# Nanobody variants against a NADAR domain-containing protein

A tryptophan on a helix is the most distinctive residue of this site on the NADAR domain-containing protein from *Didymodactylos carnosus*. An aspartate and a methionine share its helix, and nearby loops add a phenylalanine and another aspartate. Nothing here is measured in a laboratory: the structures are computed, and each effect is judged from the predicted interface.

Target sequence: MGGPGIIDGQPHTETDNFQKCSFKIKDIEYYSAENYFQAQKATNPQDHDRVRQSGCGADVWMAGSGIKLRPDWESVKVQVMYEGNKAKFDQNPNYAEQLKNSKGRVTFAVSSPFWNKWNGLIMERIRAEIRQNGKEDEETAKEIKAKMDKYKEEN

Starting nanobody: EVQLLESGGGEVQPGGSLRLSCAASGFTFSDYLLSWYRQAPGKQREWVSVISSSGMTLYAESVKGRFTISRDNAKNTLYLQMSSLRAEDTAVYYCARHSASGNPGLVESWGQGTLVTVKP

Predicted structure:
Amino acid sequence: MGGPGIIDGQPHTETDNFQKCSFKIKDIEYYSAENYFQAQKATNPQDHDRVRQSGCGADVWMAGSGIKLRPDWESVKVQVMYEGNKAKFDQNPNYAEQLKNSKGRVTFAVSSPFWNKWNGLIMERIRAEIRQNGKEDEETAKEIKAKMDKYKEEN
Amino acid sequence: EVQLLESGGGEVQPGGSLRLSCAASGFTFSDYLLSWYRQAPGKQREWVSVISSSGMTLYAESVKGRFTISRDNAKNTLYLQMSSLRAEDTAVYYCARHSASGNPGLVESWGQGTLVTVKP
């Protein structure tokens, strides 16, 4: 949930989790990062597919609000948001170039404090992973991955 | 120019009903996620309800079962039917249009508001 992120005072629509943008994970097509995120809440294939097919924006967010949550949702939700966004940027070069060419911290402000924090960190991790510009990017990606692993372990 | 003009506010007794309207212009109404928000005196503006371009709806827990959001795309009008009104529903009610992406956290346009007062 959330976006667009603000980088160097400018909104970056490629970081908006609701932005329509198709990608595949394990041969299943998803229509936005939010689409993947909401579908991954499901405990069964029927709910998963129903949520996935509801759209890419507000409809998928609304569809995901009404389903039974997988029991480990709180522990995996940050990783799930990363997984969808990573696939989105890996499979959509135009968005990847926009993110790679940005400079500075990625801040989110229109979501909850929890998701403002994690969406920012997720985008900074992905930017470092796709840019791979030296030791600084390697350290940034590793540091943020460690924070995400700790979150999952503690929740 | 995007315009959102609320109407239908006024004074009402507890348990009563009101219907708010929001007349919209300057954009393709049927394409947008639309919401009602409210702001009680001395309080932060809070979300009340949302309706998607496909007609899916969600409600804040405090109004669920009492308020109904709807839209008439032919008339470019958003509605809020309020019933079983309580003193805590007293607020200025705002119509809101979200971003084109449909991000529920991103309101791009606000109306001026219409006052609802629930009196004993």
């Amino acid at each position: 949930m959330g976006g667009p992120g603000i980088i160097d005072g400018q909104p970056h629509t490629e970081t908006d989790n609701f932005q329509k943008c198709s990608f595949k994970i394990k041969d299943i097509e998803y229509y936005s990062a939010e689409n993947y995120f909401q579908a991954q809440k499901a405990t069964n294939p029927q709910d998963h597919d129903r949520v996935r097919q509801s759209g890419c924006g507000a409809d998928v967010w609304m569809a995901g609000s009404g389903i039974k949550l997988r029991p480990d949702w709180e522990s995996v939700k940050v990783q799930v948001m990363y997984e969808g966004n990573k696939a989105k940027f890996d499979q959509n070069p135009n968005y990847a170039e926009q993110l790679k060419n940005s400079k500075g911290r990625v801040t989110f402000a229109v979501s909850s404090p929890f998701w403002n924090k994690w969406n920012g960190l997720i985008m900074e991790r992905i930017r470092a992973e796709i840019r791979q510009n030296g030791k600084e990017d390697e350290e940034t990606a590793k540091e943020i991955k460690a924070k995400m692993d700790k979150y999952k372990e503690e929740n | 120019e995007v315009q959102l003009l609320e109407s239908g506010g006024g004074e009402v007794q507890p348990g009563g009903s009101l219907r708010l309207s929001c007349a919209a212009s300057g954009f393709t109404f049927s394409d947008y996620l639309l919401s009602w928000y409210r702001q009680a005196p001395g309080k932060q503006r809070e979300w009340v309800s949302v309706i998607s371009s496909s007609g899916m709806t969600l409600y804040a827990e405090s109004v669920k079962g009492r308020f109904t959001i709807s839209r008439d795309n032919a008339k470019n009008t958003l509605y809020l039917q309020m019933s079983s009104l309580r003193a805590e529903d007293t607020a200025v009610y705002y119509c809101a249009r979200h971003s084109a992406s449909g991000n529920p956290g991103l309101v791009e346009s606000w109306g001026q508001g219409t006052l609802v007062t629930v009196k004993p």

Residues are numbered sequentially along each chain, not by an antibody scheme. Of the nanobody's binding loops, CDR1 and CDR2 initially face the target's helix at Ala58, Asp59, Trp61 and Met62. CDR3 reaches Trp61 and the target's loop residues Gly3, Pro4, Asp16 and Phe18. All replacements are in the nanobody, each mutant being made from the best design so far.

## 1. Positions 58 and 105

Changing leucine 58 to lysine and glycine 105 to histidine is predicted to be beneficial. Like the leucine, the binder's Lys58 lies against target Trp61 and Met62, but its amine also forms a hydrogen bond with target Ser65. His105 rests on target Val110, which the glycine only grazes. Either gain could explain the result, and both replacements are carried forward.

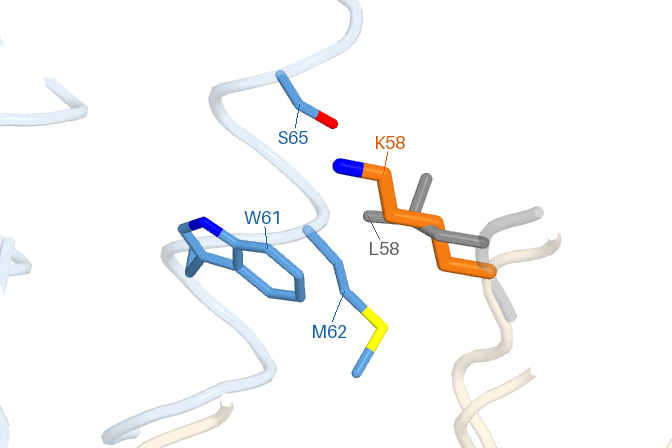
Leucine 58 to lysine beside target Trp61, Met62 and Ser65, with the old side chain gray, the new one orange and target residues blue. Here and below, any dashes link polar atoms that lie close in one sampled model; the description keeps to bonds found in a majority of the models.

## 2. Positions 52, 54 and 104

The mutant combining serine 52 to glycine, serine 54 to threonine and proline 104 to leucine ranks far worse. Beforehand, both serines hydrogen-bond to target Asp59, and the proline sits against target Phe18 and Trp61. The mutant cannot be placed reliably, so its contacts are unknown. Losing the hydroxyl at 52 or the rigid ring at 104 could be responsible, and none of the replacements is kept.

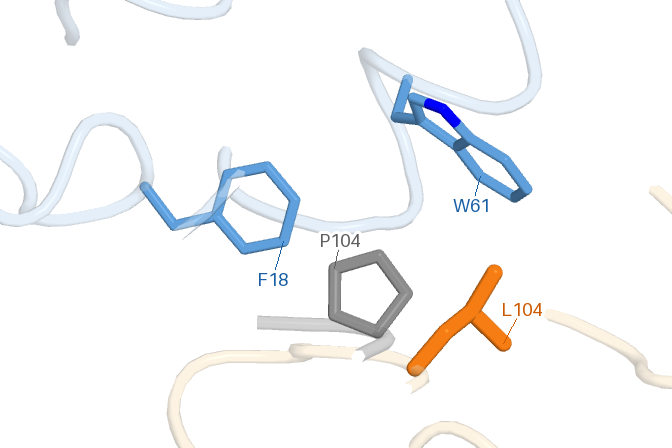
Proline 104 to leucine, with target Phe18 and Trp61.

## 3. Positions 102 and 104

Glycine 102 to phenylalanine, paired with proline 104 to leucine, is expected to hurt greatly. The backbone of the binder's Gly102 hydrogen-bonds to that of target Ala58, a close approach that may leave no room for a ring. No dependable complex emerges, and the pair is dropped. Leu104 is common to this mutant and the previous one, which casts suspicion on it without isolating it.

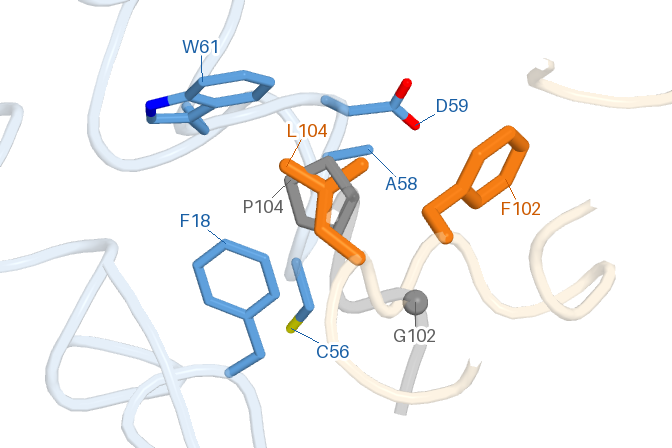
Glycine 102 to phenylalanine and proline 104 to leucine, near target Phe18, Ala58, Asp59 and Trp61.

## 4. Position 56

Methionine 56 to arginine ranks better. The methionine touches target Asp59, Met62 and Ala63, whereas the arginine stays against Asp59 and Met62 and adds a salt bridge to the aspartate. Giving this carboxylate a polar partner probably accounts for the gain. Arg56 enters the best design so far.

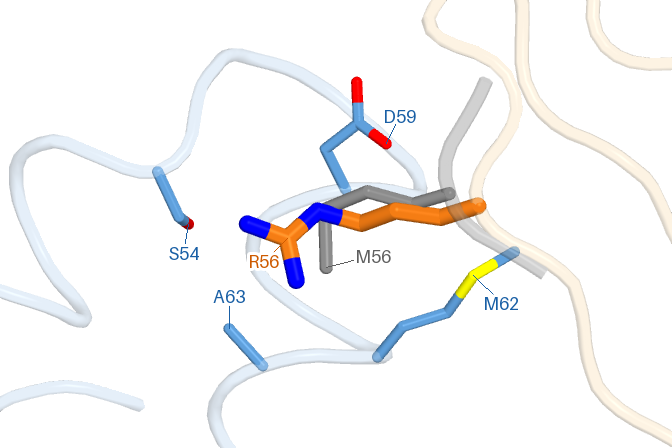
Methionine 56 to arginine, with target Asp59, Met62 and Ala63.

## 5. Positions 56 and 106

Together, arginine 56 to asparagine and leucine 106 to threonine are expected to help. The binder's Asn56 trades the salt bridge for a hydrogen bond to target Asp59, and neither it nor binder Val50 now packs against target Met62. Thr106 hydrogen-bonds to the backbone of target Gly3, where the leucine only skims Gly3 and Pro4. The polar contacts may outweigh the lost packing, though the credit cannot be divided. Both replacements are kept.

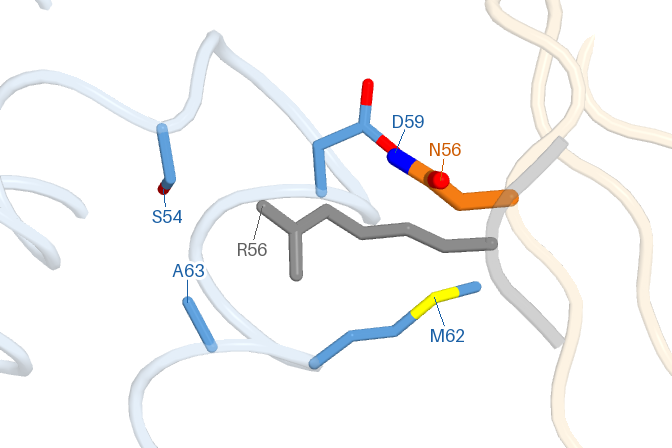
Arginine 56 to asparagine, with target Asp59, Met62 and Ala63.

## 6. Position 103

Asparagine 103 to isoleucine is predicted to be strongly deleterious. This CDR3 asparagine hydrogen-bonds to target Asp16 while leaning on target Phe18. Isoleucine has no polar side-chain atoms and branches close to the backbone, and either feature may explain why its binding mode is left unresolved. Asn103 stays.

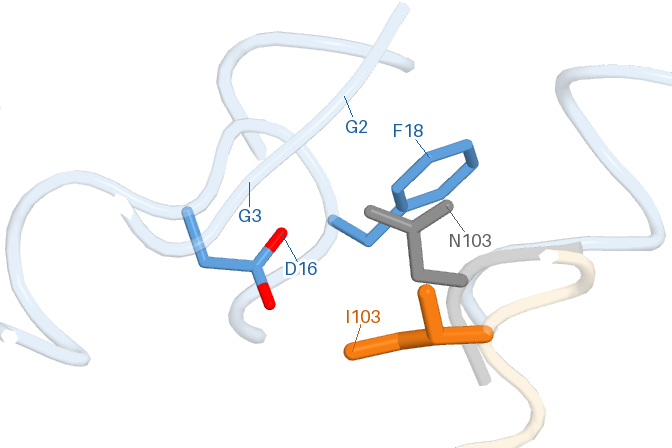
Asparagine 103 to isoleucine, among target Gly2, Gly3, Asp16 and Phe18.

## 7. Positions 52 and 101

With serine 52 to arginine and serine 101 to glycine, the design ranks far worse. Each serine hydrogen-bonds to a target aspartate, Ser52 to Asp59 and Ser101 to Asp16, and Ser101 also touches target Phe18. The mutant's position on the target is uncertain. Arginine may be too large despite its complementary charge, while glycine removes a hydroxyl and could loosen CDR3. Both serines are retained.

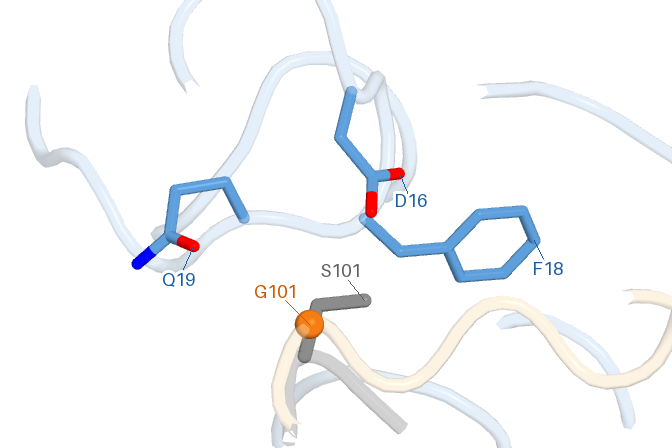
Serine 101 to glycine, laid onto the earlier design's pose beside target Asp16, Phe18 and Gln19.

## 8. Positions 58, 99 and 106

Combining lysine 58 to arginine, serine 99 to arginine and threonine 106 to aspartate is expected to hurt badly. In the best design so far, Lys58 contacts target Trp61, Ser99 just reaches target Asp16, and Thr106 bonds to the backbone of target Gly3. Added bulk or charge could disturb these regions, but without a trustworthy complex the cause remains open. The mutant is set aside.

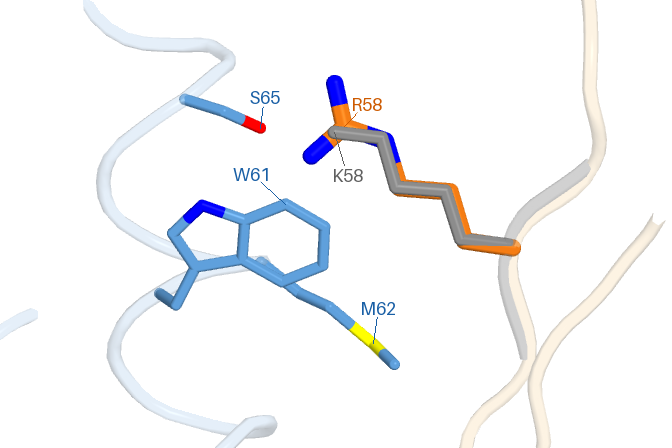
Lysine 58 to arginine, overlaid on the earlier design's pose with target Trp61, Met62 and Ser65.

## 9. Positions 33, 54 and 106

Leucine 33 to alanine, serine 54 to asparagine and threonine 106 to leucine are jointly predicted to be beneficial. The binder's Asn54 preserves the hydrogen bond to target Asp59 and now packs against that residue too. Elsewhere contact diminishes: Ala33 in CDR1 scarcely reaches target Ala58, on which the leucine rests, and Leu106 gives up the bond to target Gly3, merely brushing Gly3, Pro4 and Val110. Binder Asn103 also loses its bond to target Asp16.

The closer fit at 54 is a plausible source of the gain, but the contacts do not fully explain it. All three replacements are carried forward.

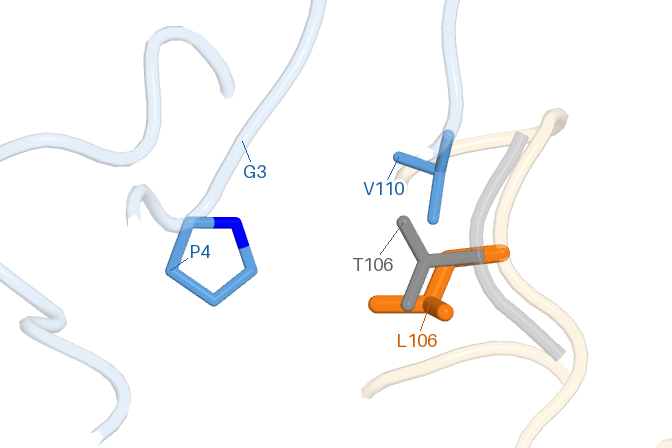
Threonine 106 to leucine, with target Gly3, Pro4 and Val110.

## 10. Positions 50 and 56

A mutant carrying valine 50 to threonine and asparagine 56 to lysine ranks worse. Binder Thr50 meets target Met62 more fully than the valine does, and binder Ser52 gains contact with target Ala58. Lys56 lies along target Asp59 but hydrogen-bonds to the backbone of the target's own Ser54 instead. Losing the direct bond to the aspartate may cost more than the new contacts return, and neither replacement is kept.

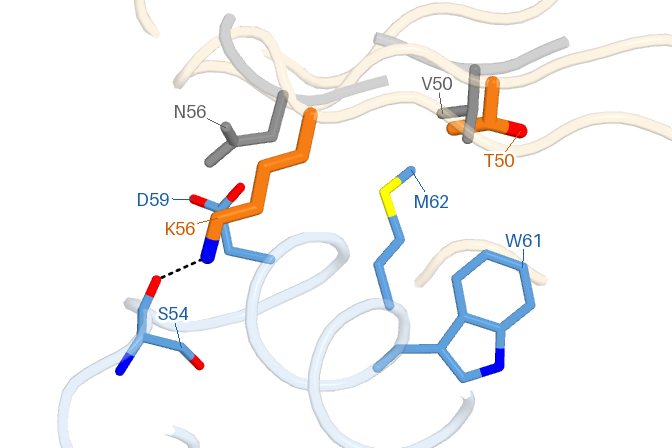
Valine 50 to threonine and asparagine 56 to lysine, with target Ser54, Asp59, Trp61 and Met62.

## 11. Positions 56 and 58

Asparagine 56 to serine with lysine 58 to phenylalanine is predicted to be highly deleterious. The asparagine bonds to target Asp59, and the lysine lies across target Trp61 and Met62. Serine may be too short to hold that bond and phenylalanine may fit less well, although no reliable arrangement is available to inspect. The best design so far is unchanged.

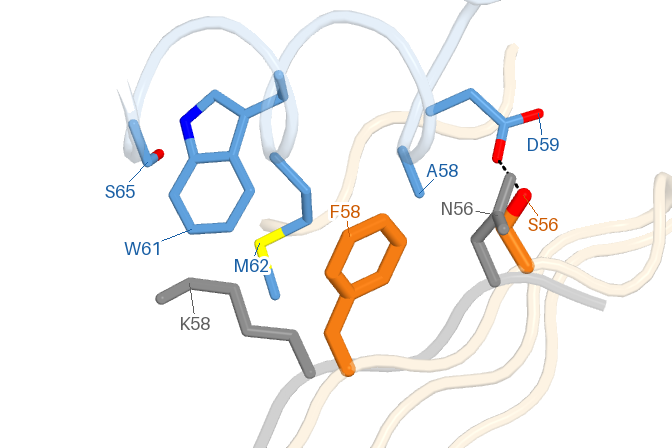
Asparagine 56 to serine and lysine 58 to phenylalanine, near target Asp59, Trp61, Met62 and Ser65.

## 12. Positions 33 and 103

Changing alanine 33 to valine and asparagine 103 to isoleucine gives a mutant that ranks far worse. Binder Ala33 makes only marginal contact with target Ala58, while Asn103 now bonds to the backbone of target Gly3 and still touches Phe18. The mutant does not dock convincingly and is discarded. Ile103 is the likelier cause, since it has a similar effect alone in mutant 6.

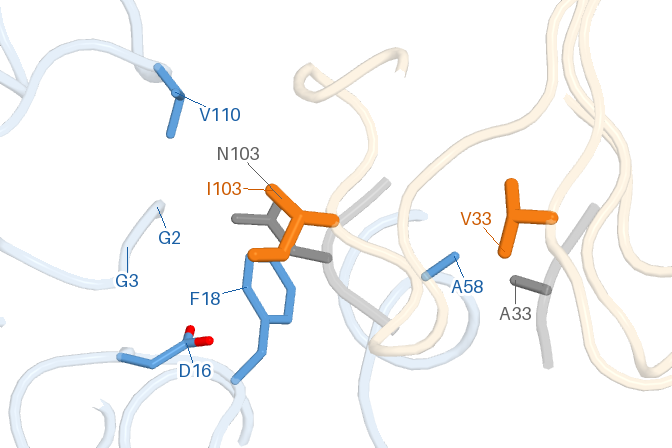
Alanine 33 to valine and asparagine 103 to isoleucine, with target Gly3, Asp16, Phe18 and Ala58.

## 13. Position 56

Asparagine 56 to isoleucine is expected to hurt severely. It substitutes a branched hydrocarbon for the amide bonded to target Asp59, and the predicted complex becomes unreliable. Lost polarity is probably only part of the reason: the nonpolar but flexible methionine is accommodated in earlier designs, so shape may matter too. The binder keeps Asn56.

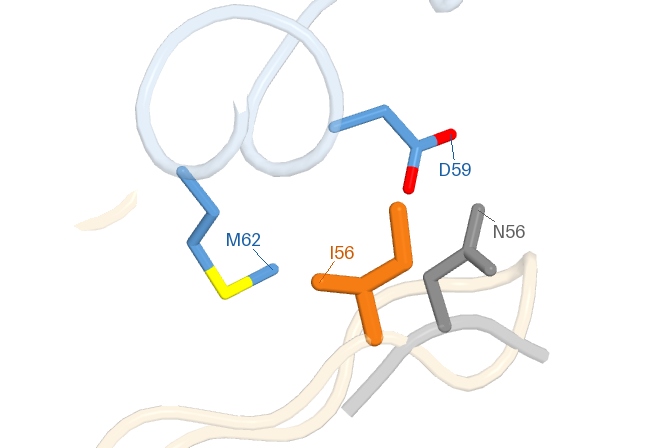
Asparagine 56 to isoleucine, with target Asp59 and Met62.

## 14. Position 52

Serine 52 to isoleucine ranks far worse. The hydroxyl that bonds to target Asp59 disappears, and no clear binding mode remains. Alongside the glycine and arginine mutants, which carry other replacements, this suggests that the position needs to be both small and polar. Ser52 is retained.

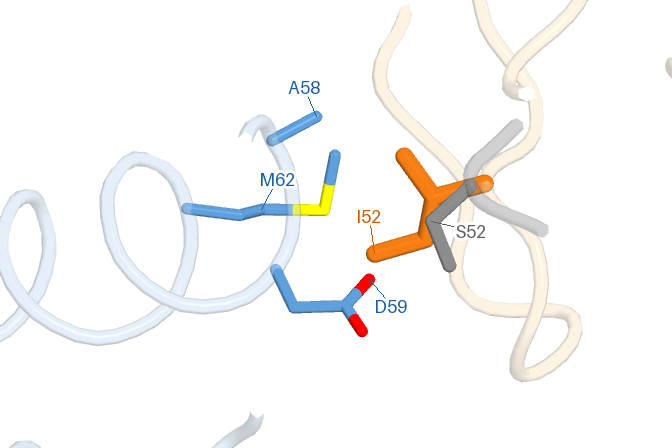
Serine 52 to isoleucine, with target Ala58, Asp59 and Met62.

## 15. Position 58

On its own, lysine 58 to phenylalanine is predicted to be deleterious. Both side chains lie against target Trp61 and Met62, so the contacts do not explain the difference. The penalty is smaller than in mutant 11, implying that the serine at 56 adds to the loss there. Lys58 stays in the binder.

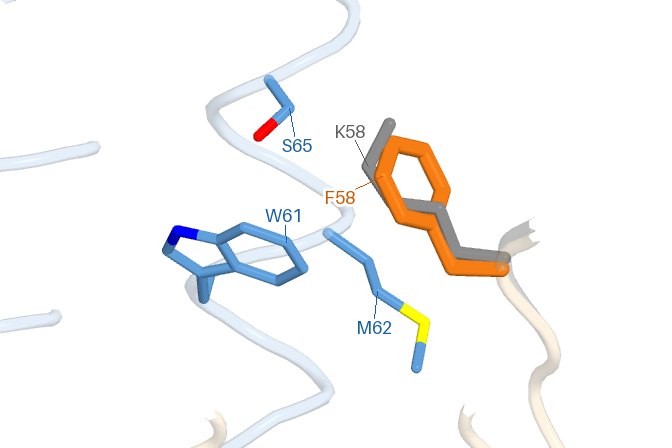
Lysine 58 to phenylalanine, with target Trp61, Met62 and Ser65.

## The resulting design

Mutant 9 is the best overall, ranking far better than the start and having a confidently predicted interface. It differs from the start by Ala33, Asn54, Asn56, Lys58 and His105, with position 106 back at leucine.

Final nanobody: EVQLLESGGGEVQPGGSLRLSCAASGFTFSDYALSWYRQAPGKQREWVSVISSNGNTKYAESVKGRFTISRDNAKNTLYLQMSSLRAEDTAVYYCARHSASGNPHLVESWGQGTLVTVKP

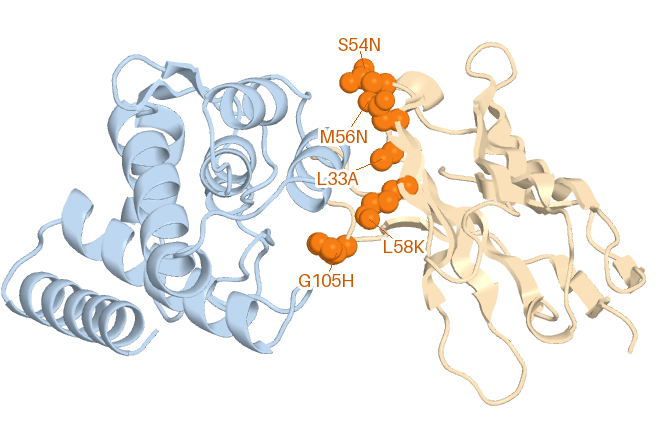
The whole final complex, with the target pale blue, the binder pale orange and side chains that differ from the start as orange spheres.

## What this target wants from a binder

The predictions favor compact hydrogen-bond donors around target Asp59, supplied by the binder's Ser52, Asn54 and Asn56. Single replacements support this at 52 and 56, whereas Asn54 is assessed only in combination. Against target Trp61 and Met62, lysine at binder position 58 is preferred to phenylalanine.

In CDR3, the favored design has Ser101 bonding to target Asp16, Gly102 meeting the backbone of target Ala58, and Asn103 bonding to that of target Gly3 while touching Phe18. The binder's Pro104 covers target Phe18, Ala58 and Trp61, and His105 also ends up against Trp61. Of these CDR3 residues, only Asn103 is tested alone.

The predictions most clearly disfavor isoleucine at 52, 56 or 103. Mutants with bulkier residues at 102 or 104 also rank poorly, and adding positive charge near the target's aspartates is not dependably helpful. What they favor is a set of small polar side chains within bonding reach of those aspartates, with the packing on target Phe18 and Trp61 preserved.